Researcher: The target is UDP-N-acetylglucosamine acyltransferase from Actinoalloteichus, and the binder is a 65-residue minibinder.
Target sequence: MAGGGLVIGDRNVVREFTTINQGTATPTRVGDECYLMSGVHLGHDSTVGNRVTLASTVQVAGHCVVWDEANLGMGALLHQRSEVGPGAMVGMGAVVRRTVGAFTIAVGDPARTTGINEIGLRRQGCGDTAVEALAPLLRGTGPLPADGLPTRLADLLRSWVDRE
Starting binder sequence: MKRPISVEKASEYVARVRLGDAVFAMGLYPDGTVAISPIKTEDGAVHFEAEEFAEVWERVEEALA

The two are predicted to dock like this:
């Protein structure tokens, strides 16, 4: 019960009425360069990576993991123990109950994947060839390509694939 | 140069924090909730570096103890 604390990294922006619950055994964590917009809640024992945007009124329940570069639209709700993959885009008002894949777009209640976040991939330095090579991985049908990706993105996706 | 920090207890669970020119409220509640509310900032938000957040936290805990 006693707080395991809260760790917030560098260059984070926190807006009005944001609340964060401390961890129970280890800290609730926010990495670097994140935006926690007005009315956001971050539940206990959750981890938010780097360069994540939690738009206004996003509610993250306990034990969630939000990976680097994810964008959660206004009013999105993450059910306890949900995982949002790197570069994922969660639509406004979406209700996430299951893992949202890396660089995918998920919308609705319950949230369902509707496509690949190509804009997000291009912001990471991908051209058309890299986007096409990644599609099998992002659709859950193939492997992470061995080369042809920007280094930071490749490392991030390797970490995602190897998560456990 | 790191920004100067000053902290003043405002109520049982809430402190008023000055971080450089920014002023905000920080609540540390018994159920483990941490609340952050800007009072006077350039853009309506509080901007933190990790060392600033850590020091603010320590001073708020001390002020509310």
């Amino acid at each position: 019960m006693a707080g395991g604390g809260l760790v917030i990294g560098d260059r984070n922006v926190v807006r009005e009425f944001t609340t964060i619950n401390q961890g129970t055994a280890t800290p609730t964590r926010v990495g670097d360069e994140c935006y926690l917009m007005s009315g956001v809640h971050l539940g206990h024992d959750s981890t938010v990576g780097n360069r994540v945007t939690l738009a206004s009124t996003v509610q993250v329940a306990g034990h969630c993991v939000v990976w680097d570069e994810a964008n959660l639209g206004m009013g999105a709700l993450l059910h306890q123990r949900s995982e949002v993959g790197p570069g994922a885009m969660v639509g406004m008002g979406a209700v996430v109950r299951r893992t949202v894949g890396a660089f995918t777009i998920a919308v609705g209640d319950p949230a369902r994947t509707t496509g690949i976040n190509e804009i997000g991939l291009r912001r990471q330095g991908c051209g058309d060839t890299a986007v096409e090579a990644l599609a099998p991985l992002l659709r859950g049908t193939g492997p992470l390509p061995a080369d042809g990706l920007p280094t930071r993105l490749a490392d991030l996706l390797r970490s995602w694939v190897d998560r456990e | 140069m790191k920004r100067p920090i000053s902290v003043e207890k405002a109520s049982e669970y809430v402190a008023r924090v000055r971080l450089g020119d920014a002023v905000f409220a920080m609540g540390l509640y018994p159920d483990g909730t941490v609340a952050i509310s800007p009072i006077k900032t350039e853009d309506g938000a509080v901007h933190f570096e990790a060392e600033e957040f850590a020091e603010v936290w320590e001073r708020v805990e001390e002020a509310l103890a």

Modeller: Every structure here, and every gain, loss or null result, is a computed estimate, not a laboratory measurement.

Researcher: The first trial pairs A35R with I36V, neighbours on the binder's fourth strand. What do the old residues touch?

Modeller: A35 only grazes the target's T18 and T19. I36 sits against the target's V14 and pairs backbone to backbone with T18. Together the changes are predicted to destabilize the complex, so the starting design remains the current lead. The model can't place the variant reliably, so there are no new contacts to read. One inference is that the shorter valine fills less space beside V14, but the pair can't be separated.

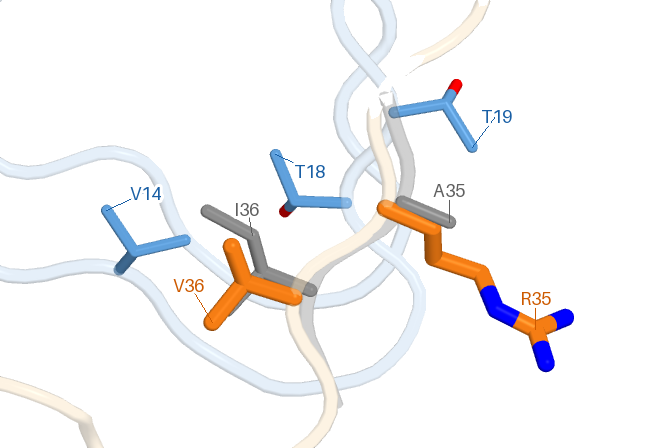
Close-up of I36V and A35R near target residues V14, T18 and T19, with old side chains gray, new ones orange and the target blue. Throughout, dashed lines are the polar contacts of just the one model drawn; only those that persist from model to model count as bonds in the text.

Researcher: Next come D43E, in a loop, and A50L, at the start of the first helix. D43's backbone hydrogen-bonds to the target's R15. A50 lies against G9, and its backbone bonds with G9 and D10.

Modeller: This variant is expected to be a weaker binder, and the lead stays put. Again its pose is too uncertain to list contacts. Leucine is much bulkier than alanine, which may be a poor fit so close to G9, though D43E could share the blame.

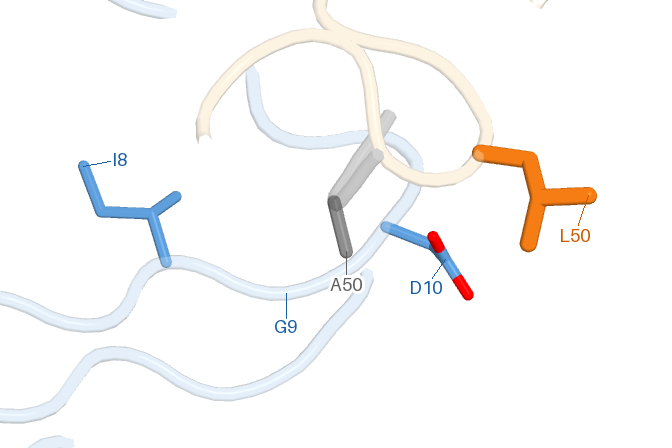
Close-up of A50L, laid onto the earlier design's pose, with target residues I8, G9 and D10.

Researcher: The third trial is I36V again, now with E49S. E49 is a loop residue whose negative charge lies near that of the target's D10.

Modeller: The pair is less likely to bind, by the model, and is dropped. No dependable pose comes with it. Removing a like charge near D10 might sound helpful, but any such benefit doesn't show here. The loss of bulk at 36 may contribute.

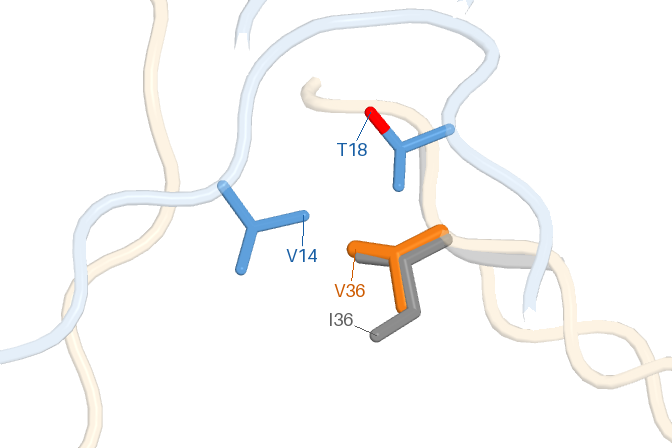
Close-up of I36V with target residues V14 and T18.

Researcher: Then a single change, S37N, on the fourth strand. What does S37 do?

Modeller: Very little: it makes slight contact with the target's F17. The change is predicted to be advantageous, and S37N joins the current lead. N37 now rests against F17, and its side chain hydrogen-bonds to F17's backbone. Asparagine is longer than serine and still polar, which probably lets it make both contacts.

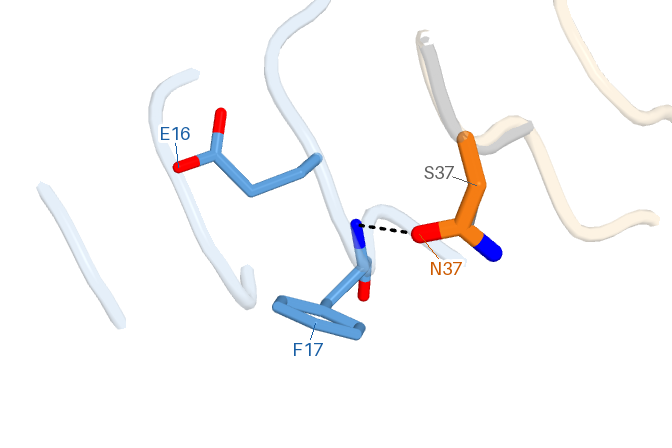
Close-up of S37N with target residues E16 and F17.

Researcher: With N37 in place, the next trial joins H47D, on the fifth strand, to E49S. H47 sits against the target's V13, and E49 is still close to D10.

Modeller: The complex is predicted to be strongly destabilized, so neither change is kept. D47 merely brushes N12, and S49 has only faint contact with G9 and D10. Neighbouring F48 loses its backbone bonds with R11 and N12 and its packing on V14. A small, charged aspartate is probably a poor partner for the greasy V13, but the trial doesn't isolate it.

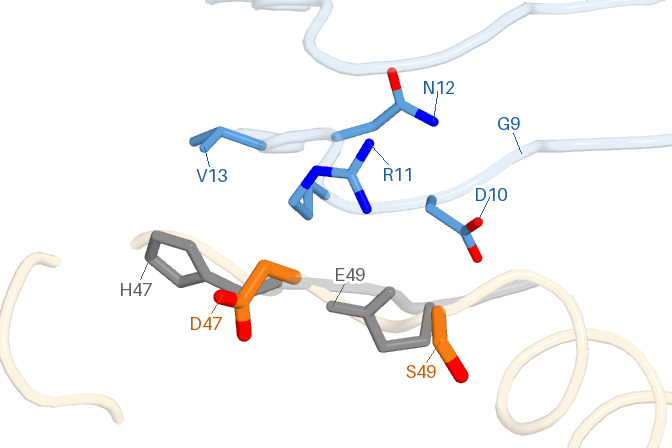
Close-up of E49S and H47D with target residues G9, D10, R11, N12 and V13.

Researcher: Now I36F with E49K. I36 still covers V14 and pairs with T18, while K49 would put a positive charge near D10.

Modeller: This one is expected to be a weaker binder, and the lead is unchanged. F36 keeps the V14 contact and pairs with both F17 and T18, yet K49 hardly meets G9 or D10. Nearby, F48 loses its bond with N12 and its packing on V14, and A50 loses its bond with G9. The opposite charge doesn't secure a firm contact with D10, and the larger ring at 36 may disturb its surroundings.

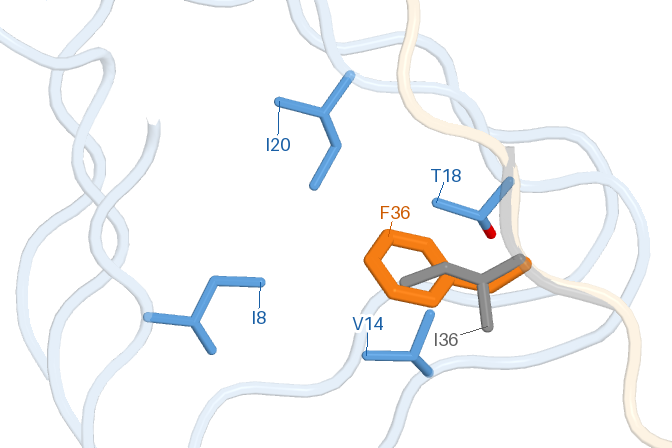
Close-up of I36F with target residues I8, V14, T18 and I20.

Researcher: The following trial moves to the first helix: V56I and W57L. V56 has no lasting contact with the target, but W57 lies over L6 and Q22.

Modeller: The pair is predicted to stabilize the complex, and both changes enter the current lead. L57 now makes only slight contact with L6, while V34 picks up packing on Q22. Perhaps the smaller leucine leaves room for V34 to reach Q22. Which change matters more is unknown.

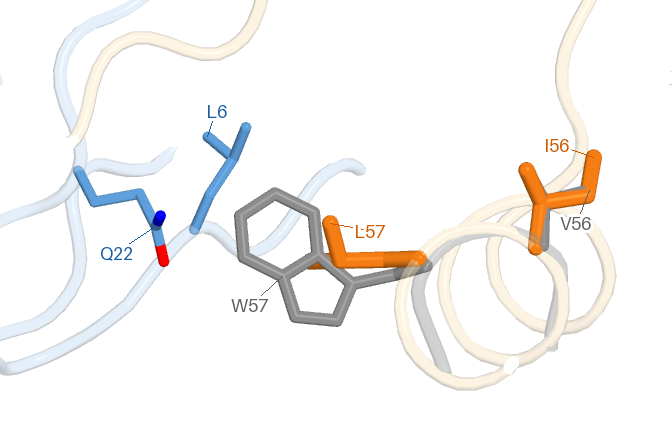
Close-up of W57L and V56I with target residues L6 and Q22.

Researcher: A35G and V46A come next, one on each of the two interface strands. A35 is lightly in touch with T18 and T19. V46 pairs with V14 through its backbone.

Modeller: Together they are predicted to be damaging, so the lead holds. Both positions keep their own contacts. The losses are next door: F48's bond with N12, E49's packing on R11 and A50's bond with G9. Both new side chains are smaller, and glycine is also more flexible, so the strands may be held less firmly.

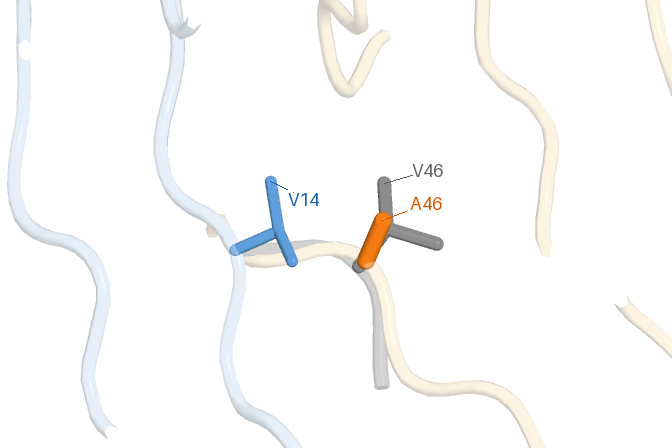
Close-up of V46A with target residue V14.

Researcher: What about I36T with N37R? In the lead, I36 covers V14 and pairs with F17 and T18, and N37 packs against F17 and bonds to its backbone.

Modeller: It is expected to be a much weaker binder, and it goes no further. The model offers no trustworthy placement, so the new contacts are unknown. Threonine is more polar than isoleucine, which probably suits V14 less, but N37R may be just as costly.

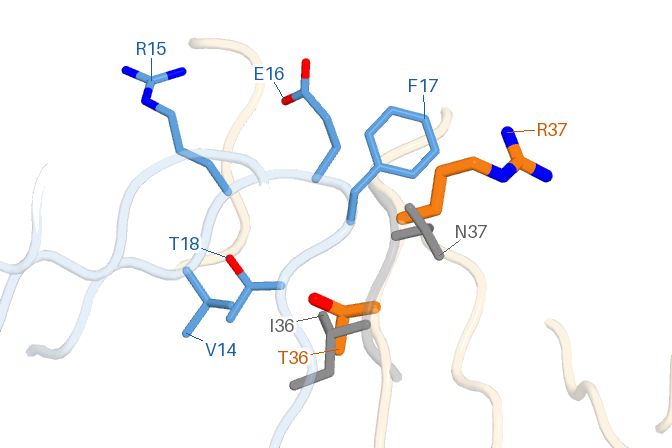
Close-up of I36T and N37R with target residues V14, R15, E16, F17 and T18.

Researcher: The next trial has P38H and F48Y. P38 rests on the target's R15 and E16. F48 pairs with R11 and N12 and packs against V14.

Modeller: By the model, this version is far less likely to bind, and the lead stands. That is puzzling at first sight: H38 keeps P38's contacts and adds side-chain hydrogen bonds to the backbones of V14 and E16, and Y48 keeps all of F48's. But I36 loses its packing on V14, and N37 its hydrogen bond to F17. The added polar groups may cost more than they bring; the contacts don't settle it.

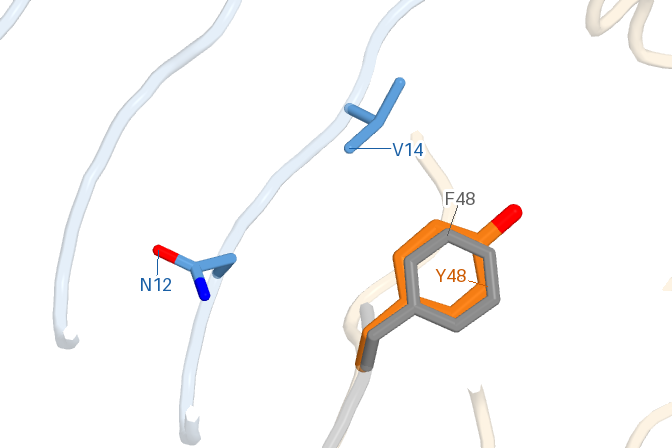
Close-up of F48Y with target residues N12 and V14.

Researcher: Next is a lone change, A45I, in the loop before the fifth strand. A45 sits against R15.

Modeller: A45I is predicted to be severely damaging, and alanine stays. No reliable pose is available. Since this is the only change, the cost belongs to position 45, where the extra bulk of isoleucine probably doesn't fit.

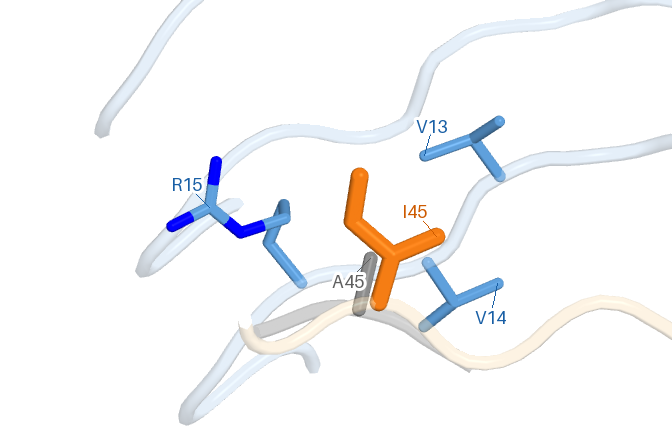
Close-up of A45I with target residues V13, V14 and R15.

Researcher: Then E49F, also on its own. E49 is near the like-charged D10, but it packs on R11 too.

Modeller: The change is predicted to destabilize the complex strongly, and E49 is retained. F49 leans on D10 and no longer on R11. I36 loses its pairing with F17, F48 with N12, and A50 with G9. Glutamate's negative charge suits the positive R11, and an uncharged ring can't replace that.

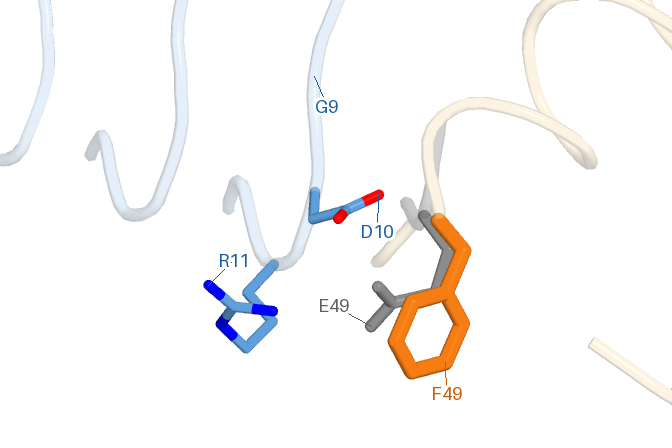
Close-up of E49F with target residues G9, D10 and R11.

Researcher: P4E and H47R follow. P4 is in a loop with no steady target contact, and H47 packs on V13.

Modeller: The pair is expected to be a weaker binder and is set aside. R47 still covers V13, E4 touches nothing on the target, and E49 gains packing on D10. Against that, I36 loses its bond with F17, and F48 loses its bond with N12 and its packing on V14. The longer, charged arginine may disturb F48, though the contacts don't show how.

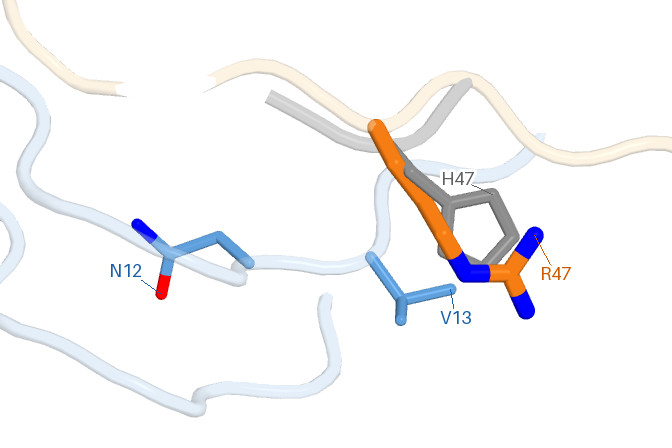
Close-up of H47R with target residues N12 and V13.

Researcher: Now M26F, on the third strand, and E52D, on the first helix. Neither old residue has a steady target contact.

Modeller: Even so, the pair is predicted to be advantageous, and both changes join the current lead. F26 and D52 don't touch the target either; the one gain is E49 packing on D10. The benefit may come through the binder's own fold, but the contacts don't explain it.

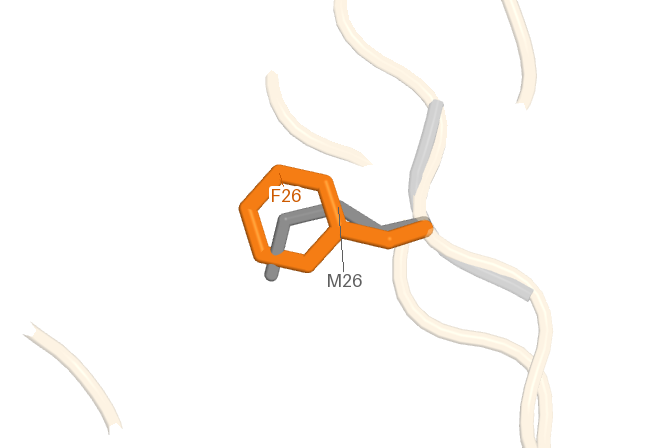
Close-up of M26F, with no target residue near enough to be drawn.

Researcher: The next trial puts two phenylalanines on the fourth strand: V34F and N37F. V34 packs on L6 and pairs with I20, and N37 holds F17 as before.

Modeller: A much weaker binder is expected, so the lead doesn't move. F34 keeps its contacts and adds M1. F37 still packs on F17 but can't make asparagine's side-chain hydrogen bond, and G32 loses a backbone bond to Q22. More greasy surface apparently doesn't make up for the lost polar contacts.

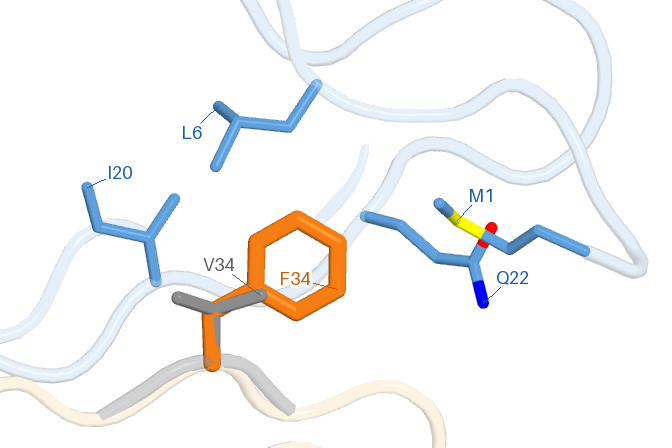
Close-up of V34F with target residues M1, L6, I20 and Q22.

Researcher: F48L and A50H are next. F48 pairs with R11 and N12 and packs on V14; A50 lies against G9 and bonds to G9 and D10.

Modeller: The pair is predicted to be tolerated, with no real change in binding either way, and it isn't carried forward. L48 keeps the backbone pairing but loses V14. H50 keeps A50's contacts and adds a side-chain hydrogen bond to I8's backbone. The loss and the gain may cancel out.

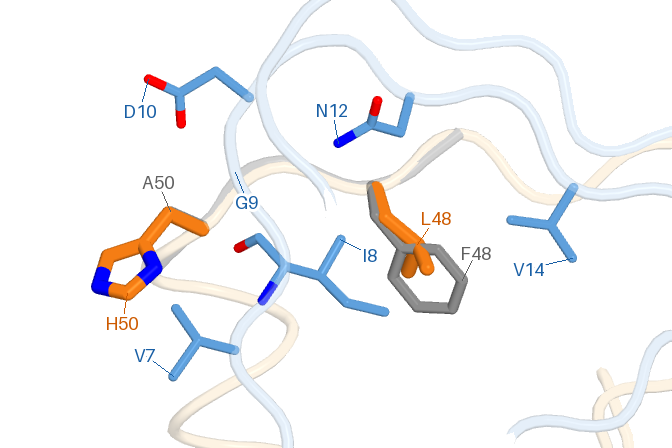
Close-up of F48L and A50H with target residues V7, I8, G9, D10, N12 and V14.

Researcher: Next, A45Y with V46S. A45 packs on R15, and V46 pairs with V14.

Modeller: These are predicted to be highly damaging together, and both are discarded. Y45 covers V13 as well as R15, and S46 keeps its pairing. But E49 loses its packing on D10 and R11 and its hydrogen bond to R11's backbone. A bulky tyrosine in this loop may push E49 out of place.

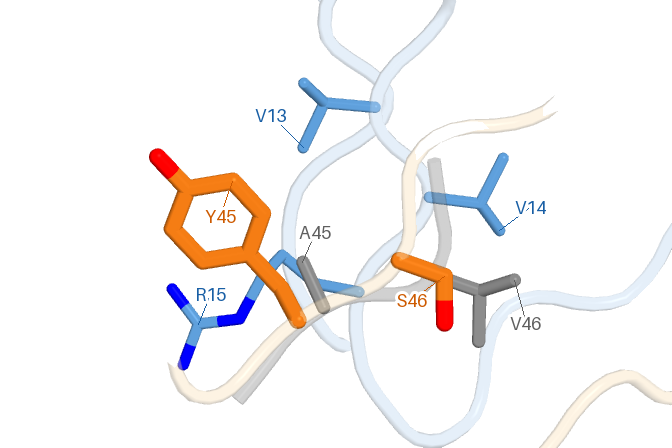
Close-up of A45Y and V46S with target residues V13, V14 and R15.

Researcher: And I36M, alone? I36 still packs on V14 and pairs with F17 and T18.

Modeller: The model makes it far less likely to bind, so I36 stays. M36 keeps both backbone pairings but loses V14, and E49 loses D10. Methionine is unbranched and more flexible than isoleucine, so it probably fills the space beside V14 less well.

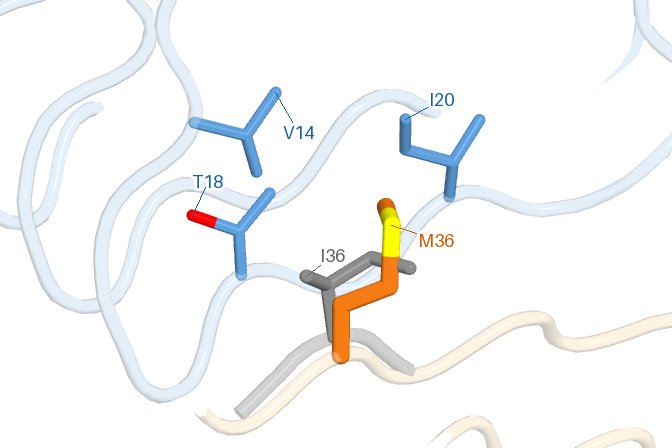
Close-up of I36M with target residues V14, T18 and I20.

Researcher: Where does that leave the lead?

Modeller: The best design carries S37N, V56I, W57L, M26F and E52D, and is predicted to bind far better than the starting one.
Final binder sequence: MKRPISVEKASEYVARVRLGDAVFAFGLYPDGTVAINPIKTEDGAVHFEAEDFAEILERVEEALA

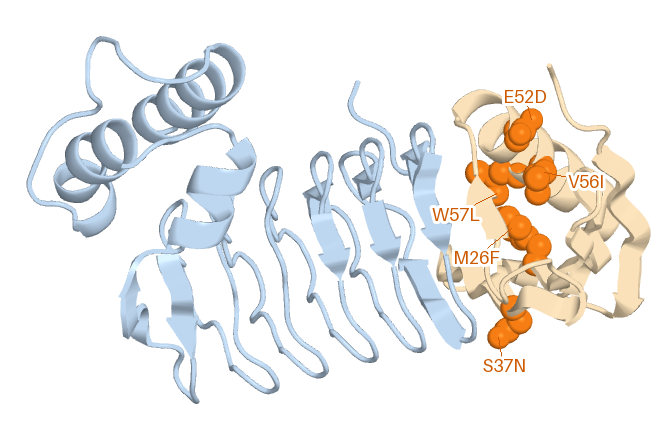
The whole final complex, target pale blue and binder pale orange, with the changed side chains as orange spheres.

Researcher: What, then, does this target want from a binder?

Modeller: The predictions favor two binder strands laid along the target's edge, with the start of the first helix beside them. Backbone pairing from G32, V34, I36, V46, F48 and A50 runs through the interface, but it isn't enough: I36M keeps its own pairing and still fares far worse.

At 36, a branched, greasy side chain against V14 is favored. Methionine fails alone; valine, threonine and phenylalanine fare badly only in company, so their share is less certain. At 37, a polar side chain that reaches F17's backbone is favored, as asparagine does. Arginine and phenylalanine there both appear in losing pairs.

Position 45 calls for something small beside R15: isoleucine fails alone, and tyrosine fails in a pair. At 49, glutamate is worth keeping despite nearby D10, since it also meets R11. Phenylalanine is damaging alone, and serine and lysine appear only in losing pairs.

The evidence is softer elsewhere. H47 over V13 outlasts aspartate and arginine, each tried in a pair. At 50, alanine fits closely against G9; histidine is tolerated alongside F48L, while leucine is in a losing pair. A large aromatic at 57 seems unnecessary, since W57L is part of a gain. M26F and E52D suggest that positions away from the target can matter too, for reasons the contacts don't reveal.

What to avoid, then, is bulk at 45, loss of the negative charge at 49, and any gain at one residue that loosens its neighbours. Several losing variants make new contacts of their own while F48, A50 or E49 lose theirs.